User: How can a helical binder grip a site where glycine-rich loops and exposed backbone sit among hydrophobic patches and positive charges? The target is the competence-damage inducible protein of Acholeplasma hippikon, possibly just one domain of it, and the binder is a 91-residue minibinder.

Target sequence: MKHLLAKLIEKNEKIAFAESITGGALSSQFIKNKNASKALDVSYIVYSNEKKIEVLGVDEKLIEKYTVVSEEVAYDMAKKLQMLTKVDLAVSTTGYASGNYELVCFVGIMYKSEIKVYKIVLDRKKSRIKNINFLTKEISKLLNQTIA

Starting binder: NNKARIAELKAEIARLLRQLDELQRKHYEIMRKTKSLQKQGKEKEAKKFAEKALDKQQRQWDKVDDKLDRAQDELEEAEDDDDDDDDDDDD

This is the structural model for those sequences.
């Protein structure tokens, strides 16, 4: 996150987060860096379908058709976040870290009008906290690659 | 019975969702205060405050989210059992 922040400040670009599975861990890690307020616009925790629809404006039909943990929902979360905040870099997460579902996180990354969605497979043998820590590291790598 | 169990699970889920709402507001307030301290040039204070307050808030979030996940799984199972009853519409 420190390197990402330095690049955003250099470019005078802003970042926002819409976090489901990560529950605020990404934005929490980001804001702990010196000068984070120069690049961080806003962070939303959208832990439920209702919050995704009401706060971000995610298309409910996408949730119904593809389920809430999908490329399509992660894409729409990032798109709607950017539309709401006007930031240069919009980041979304949706996934399952435990339970009977496939343990995955879909990461939506919107930068300069381009949206890419990444799938990160999680380890059922690890605790929820360890999987979330792994996610924050992998997402940080993806963000640094995106803004490079 | 199963109907009473479903009602109790729904009530528990509602209580947990209200706790997540409160933790969401707390996260926002901590983020806002951290940003304010940074804008004032108080970077060491901002970092110390954020690390302490966010670590506590995130641990609380994880605990409540885990309980919610379990309650939702139990509710899904209880509703599937209720829907699988063969109440004959005897044809």
């Amino acid at each position: 996150m420190k390197h990402l922040l330095a690049k955003l400040i250099e470019k005078n670009e802003k970042i926002a987060f819409a976090e489901s599975i990560t529950g605020g861990a990404l934005s929490s890690q980001f804001i702990k860096n010196k000068n984070a307020s120069k690049a961080l616009d806003v962070s939303y925790i959208v832990y439920s379908n209702e919050k995704k629809i009401e706060v971000l404006g995610v298309d409910e039909k996408l949730i119904e058709k593809y389920t809430v943990v999908s490329e399509e929902v992660a894409y729409d979360m990032a798109k709607k976040l950017q539309m709401l905040t006007k930031v240069d870099l919009a980041v979304s997460t949706t996934g399952y870290a435990s339970g009977n579902y496939e343990l995955v996180c879909f990461v939506g990354i919107m930068y300069k009008s381009e949206i890419k969605v990444y799938k990160i497979v999680l380890d059922r043998k690890k605790s929820r906290i360890k999987n979330i820590n792994f996610l924050t590291k992998e997402i940080s790598k993806l963000l640094n690659q995106t803004i490079a | 019975n199963n109907k009473a169990r479903i009602a109790e699970l729904k009530a528990e889920i509602a209580r947990l969702l209200r706790q997540l709402d409160e933790l969401q507001r707390k996260h926002y307030e901590i983020m806002r205060k951290t940003k304010s301290l940074q804008k004032q040039g108080k970077e060491k204070e901002a970092k110390k405050f954020a690390e302490k307050a966010l670590d506590k808030q995130q641990r609380q979030w994880d605990k409540v989210d885990d309980k919610l996940d379990r309650a939702q799984d139990e509710l899904e199972e209880a509703e599937d059992d209720d829907d699988d009853d063969d109440d004959d519409d005897d044809d």

Model: The binder has to cover the nonpolar patches while replacing the hydrogen bonds that polar groups lose when water is displaced. Two of its helices face the site. All structures and binding changes here are computational predictions, not measurements. Each round mutates the parent, the best binder so far, and is compared with it.

User: What does L17I+E43M do?

Model: It is expected to reduce affinity sharply. In the parent, L17 on the first helix grazes target Y47, while E43 on the second lies against target K34 and hydrogen-bonds to the backbone of target N35. Methionine cannot replace that carboxylate, but the variant has no reliable placement, and neither mutation can be singled out.

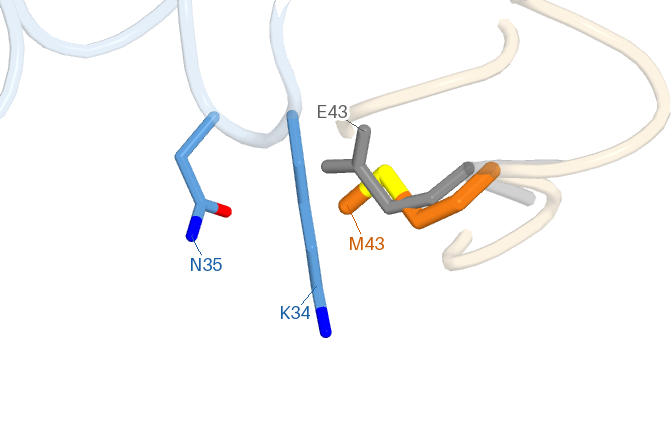
E43M is overlaid on the parent's pose near target K34 and N35, with the old side chain gray, the new one orange and target residues blue. Each close-up shows one of several predicted models, with close polar atoms joined by dashes; some don't hold up in repeat predictions, and the text doesn't count them.

User: And E43D alone?

Model: The modelled interaction gets weaker. Aspartate still touches target K34 but loses the bond to target N35, probably because it is one carbon shorter. A new bond from binder Q38 to the backbone of target A36 does not make up for it.

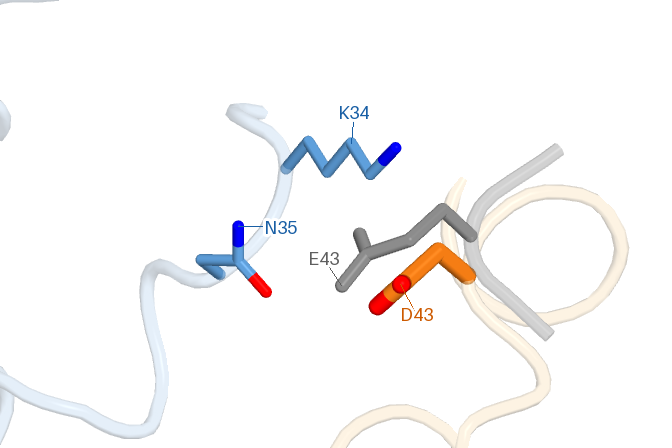
E43D is shown with target K34 and N35.

User: How does L20Y fare?

Model: It is predicted to be very damaging. L20, on the first helix, rests against target Y47, and with tyrosine the binder finds no dependable pose. The larger ring and its hydroxyl may fit poorly where leucine sits.

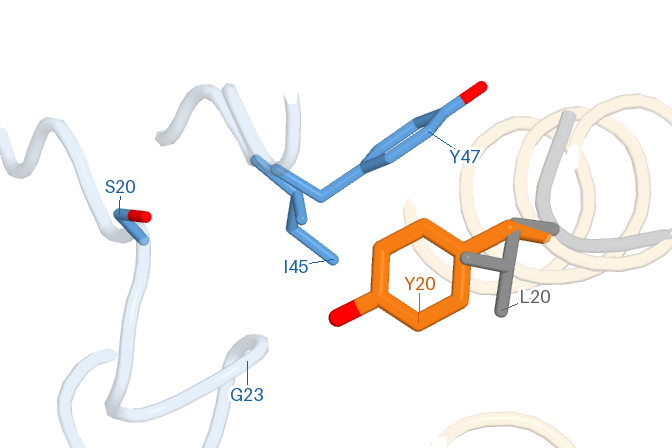
L20Y is overlaid on the parent's pose with target S20, G23, I45 and Y47.

User: What about L20F+D73T?

Model: The pair is predicted to be harmful. Phenylalanine keeps the contact with target Y47, and position 73, on the second helix, goes from brushing target G99 to brushing N100. Binder Q58 loses its bonds to the backbone of target G23 and A25. That suggests a shifted fit, which either mutation could cause.

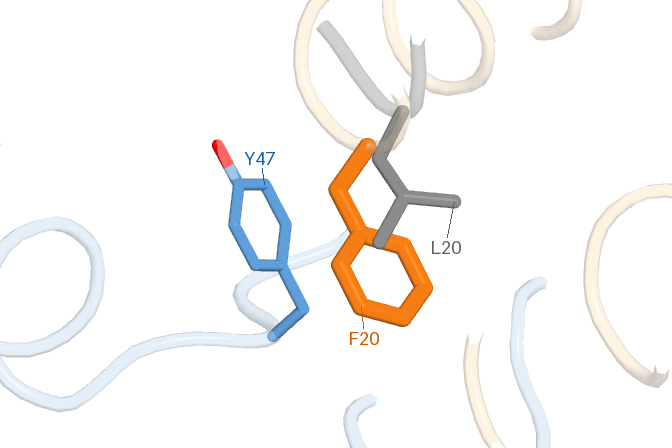
L20F is shown with target Y47.

User: What happens with E51Q+D73H?

Model: This is expected to reduce affinity. Glutamine 51, on the second helix, still lies against target K32 but lacks the charge that complements lysine. Histidine 73 only skims target N100. Binder Q58 again loses its backbone bonds, and binder D62 leaves target I129. The two mutations' effects cannot be separated.

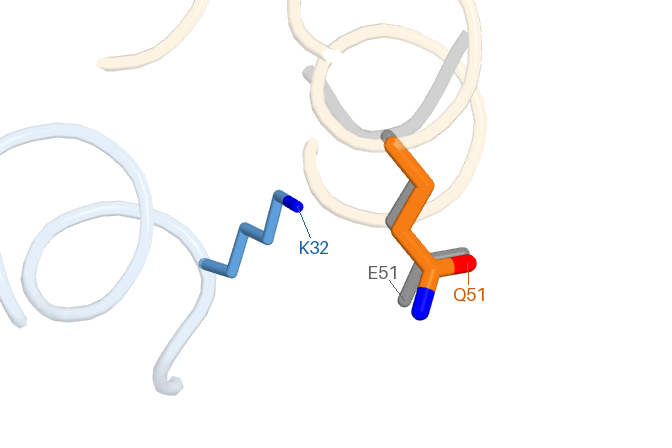
E51Q is shown with target K32.

User: What does D66Y do?

Model: It weakens the modelled interaction. D66, on the second helix, only just reaches target R128, and tyrosine finds no lasting partner. Binder Q58's bonds to target G23 and A25 also disappear.

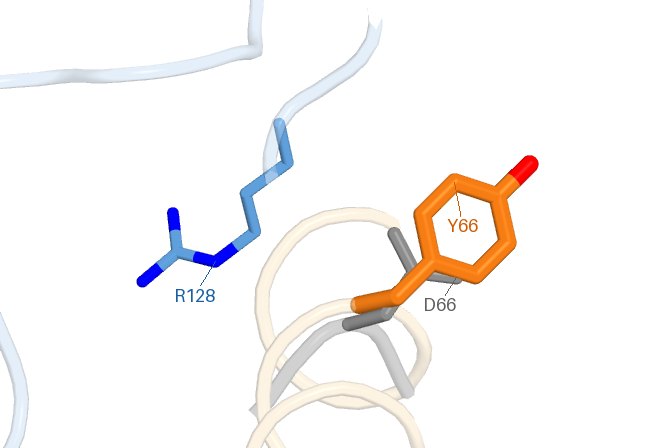
D66Y is shown with target R128.

User: And D66N?

Model: That is predicted to be harmful, even though asparagine sits more snugly against target R128. Both substitutions remove a negative charge near this arginine, so electrostatic attraction may matter here even without a salt bridge.

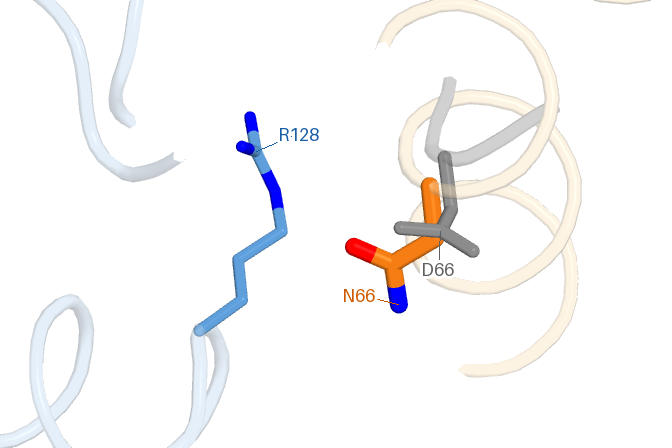
D66N is shown with target R128.

User: How about L20N+H27N?

Model: A large drop in affinity is expected. Besides L20's contact with target Y47, the parent has H27, on the first helix, lying over target G24 and I45 and hydrogen-bonding to target S28. Asparagines plausibly cover these surfaces poorly, but no trustworthy pose emerges to show which mutation matters more.

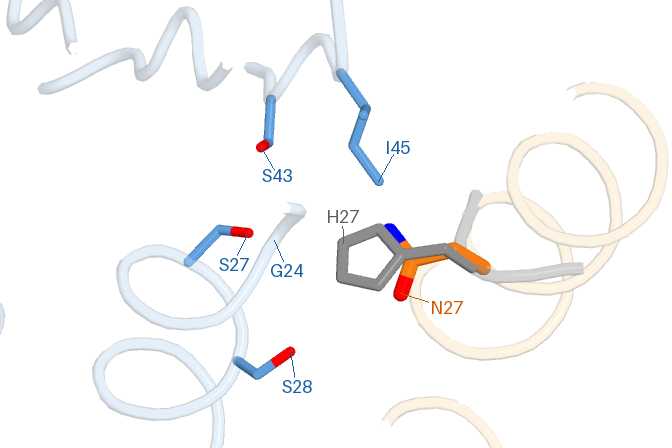
H27N is overlaid on the parent's pose with target G24, S27, S28, S43 and I45.

User: What comes of D21M+E43M?

Model: The modelled interaction gets much weaker, with no credible pose. Methionine can reproduce neither E43's bond to target N35 nor, on the first helix, D21's hydrogen bond to target Y47 and salt bridge to target K51. Both variants containing E43M fare badly, which makes it a suspect, though it is never tried alone.

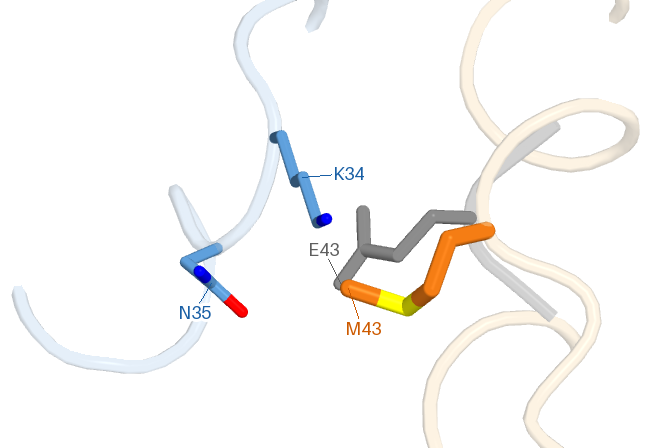
E43M is overlaid on the parent's pose with target K34 and N35.

User: What about Q57Y+D69E?

Model: The pair is expected to enhance affinity and becomes the parent. On the second helix, Q57 has no consistent partner, whereas tyrosine reaches the backbone of target G23 with a hydrogen bond. Glutamate 69 keeps aspartate's links to target S98 and R128 and adds a bond to the S98 backbone. Binder D66, E76 and E77 gain bonds to target S98, Y101 and N100, respectively, although binder Q58's backbone bonds and binder D55's salt bridge to target K32 are lost. Longer reach may help at both positions, but the credit belongs to the pair.

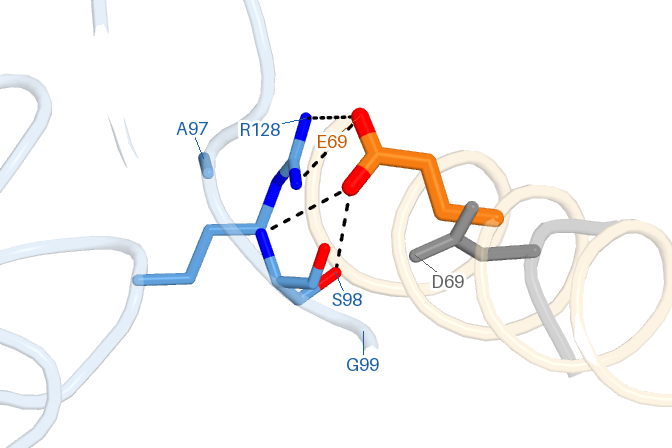
D69E is shown with target A97, S98, G99 and R128.

User: How does D21E+Q24Y compare?

Model: It is predicted to be damaging. Glutamate 21 keeps the salt bridge to target K51 but drops the bond to target Y47. On the same helix, tyrosine 24 lies against target I45 and Y47, giving up glutamine's bond to the I45 backbone. Binder W61 also loses target I45, and binder D62 loses target R128. The ring may displace a useful arrangement, though it is not tested separately.

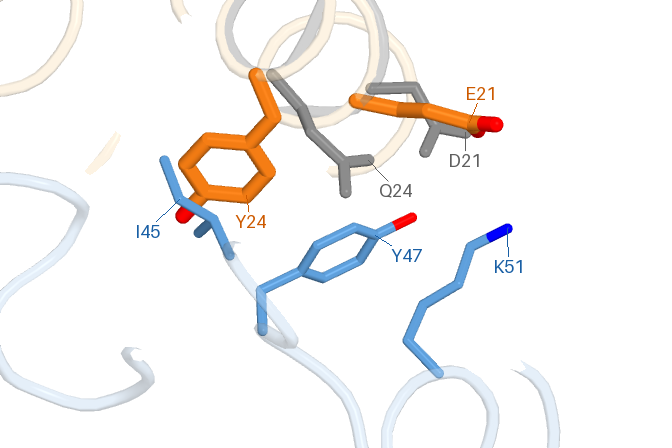
Q24Y and D21E are shown with target I45, Y47 and K51.

User: And M31Q+E77R?

Model: These are expected to reduce affinity greatly. M31, on the first helix, covers target S27 and I31. Glutamine keeps I31 but trades S27 for contact with target S43, including a backbone bond. Arginine 77, on the second helix, loses glutamate's bond to target N100. Binder K35 and Q38 also lose contacts with target I31, and binder D21 its salt bridge. A more polar cover for I31, the charge reversal, or both could be responsible.

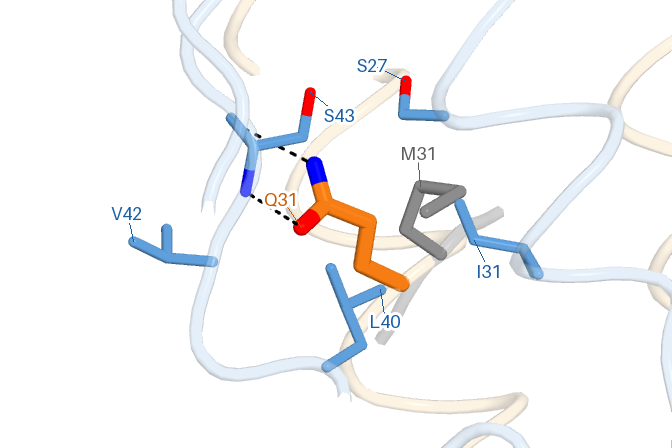
M31Q is shown with target S27, I31, L40, V42 and S43.

User: What does D73S do?

Model: It is predicted to be advantageous and is carried forward. Aspartate touches and hydrogen-bonds to target N100. Serine nestles against target G99, N100 and Y101, bonding to the N100 backbone and, through its own backbone, to Y101. Binder D55 regains its salt bridge and binder Q58 bonds to the backbone of target T22 and A25, while binder D62 leaves target I129. A small side chain probably lets the loop come closer. The bulkier threonine and histidine make little contact here, though they are paired with other mutations on an earlier parent.

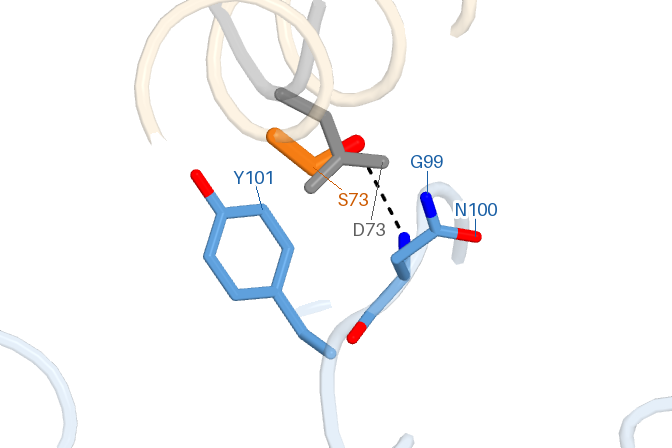
D73S is shown with target G99, N100 and Y101.

User: What about D21E+H27F?

Model: The modelled interaction gets stronger, making this the new parent. Phenylalanine gives up histidine's bond to target S28 but spreads over target G24, S43 and I45. Neighboring binder Y28 gains contact with target Y44 and a bond to the I45 backbone. Glutamate 21 loses its salt bridge to target K51 and hardly reaches target Y47. Better nonpolar coverage by F27 is thus the likelier explanation, but no variant isolates it.

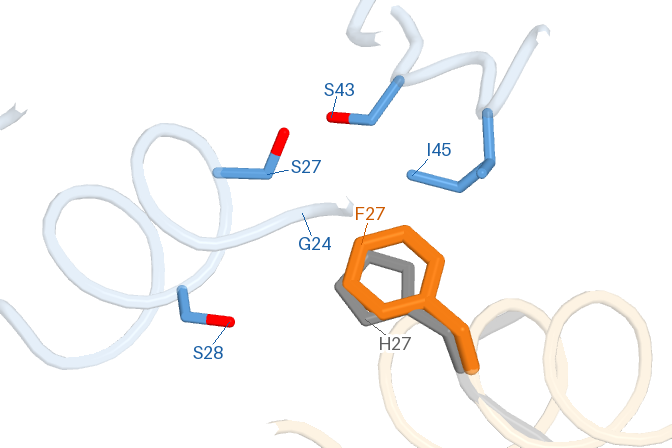
H27F is shown with target G24, S27, S28, S43 and I45.

User: How does Q58M+E69L fare?

Model: It is predicted to be tolerated, with no clear gain, so the parent stays. On the second helix, methionine replaces Q58's backbone bonds with packing against target G23, G24 and A25. Leucine gives up E69's bonds to target A97 and S98 and its salt bridge to target R128, resting instead on target Y96, S98 and Y101. Added nonpolar contact may offset the lost polar links.

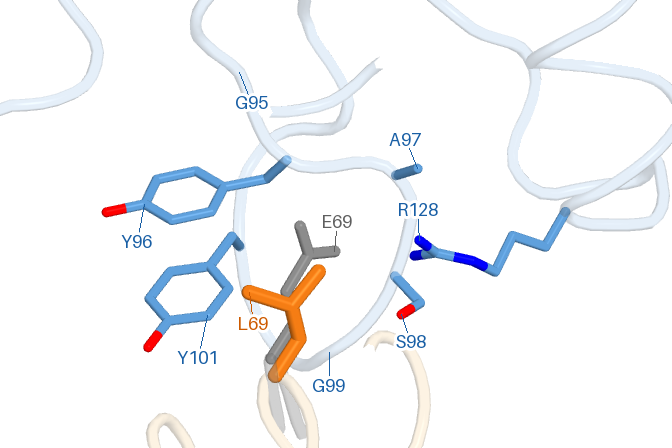
E69L is shown with target G95, Y96, A97, S98, G99, Y101 and R128.

User: And K39D?

Model: Expected affinity is about unchanged, and the mutation is not kept. Lysine, on the first helix, skims target S37, while aspartate hydrogen-bonds to it. Binder K35 meanwhile loses contact with target L40, so the changes may cancel.

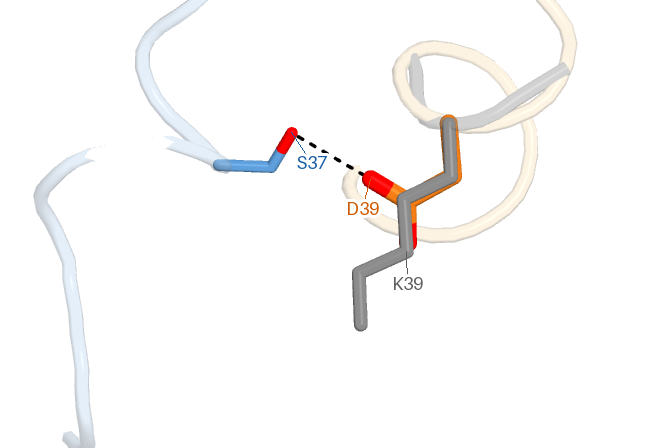
K39D is shown with target S37.

User: What happens with W61F+D62N?

Model: The pair is predicted to be harmless but no improvement, so the parent stands. On the second helix, phenylalanine keeps tryptophan's contacts with target G23 and Y47 but misses target I45. Asparagine stays against target R128 without the salt bridge. The contacts do not explain why these losses cost so little.

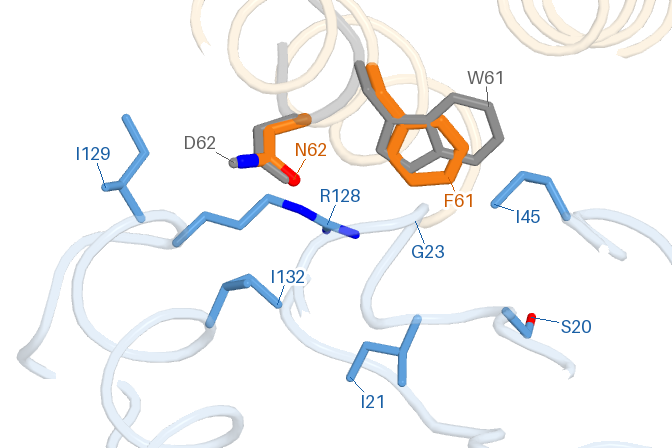
W61F and D62N are shown with target S20, I21, G23, I45, R128, I129 and I132.

User: Which design is best overall?

Model: The one carrying D21E+H27F+Q57Y+D69E+D73S. Its modelled interaction is much stronger than the starting binder's, and its interface is predicted with confidence.

Final binder: NNKARIAELKAEIARLLRQLEELQRKFYEIMRKTKSLQKQGKEKEAKKFAEKALDKYQRQWDKVDDKLERAQSELEEAEDDDDDDDDDDDD

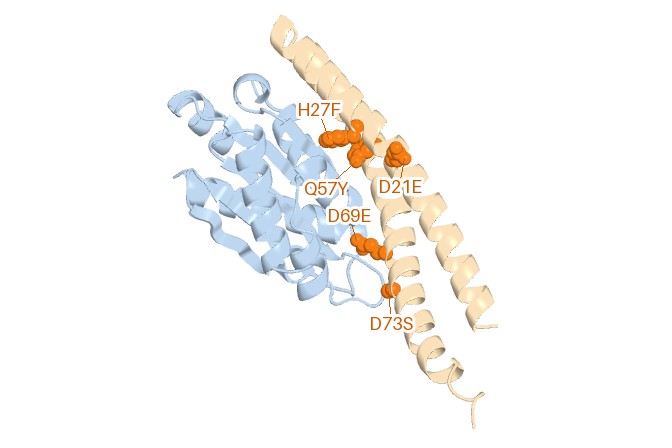
The final complex is shown with the target pale blue, the binder pale orange and the side chains that differ from the start as orange spheres.

User: What does this target want from a binder?

Model: The predictions favor nonpolar coverage flanked by hydrogen bonds to the target's backbone. On the binder's first helix, that means leucine at 20 against target Y47, phenylalanine at 27 over target G24 and I45, and methionine at 31 on target I31. Binder Q24 and Y28 bond to the backbone of target I45, while binder K35 and Q38 engage the backbone from target I31 to D41.

On the second helix, they favor glutamate at 43 to reach target N35, tyrosine at 57 to reach target G23, and an aromatic ring at 61. Acidic binder residues, including D65, D66 and E69, suit the area around target R128 and S98, and a small serine at 73 suits the target's G99 to Y101 loop. Binder positions 39, 58, 62 and 69 allow some variation, although the evidence for several positions comes only from paired mutations.

The predictions argue against shortening E43, putting tyrosine at 20 or removing the charge at 66. Less certainly, they disfavor methionine at 43, a ring at 24, and small or medium polar amides in the nonpolar positions 20, 27 and 31.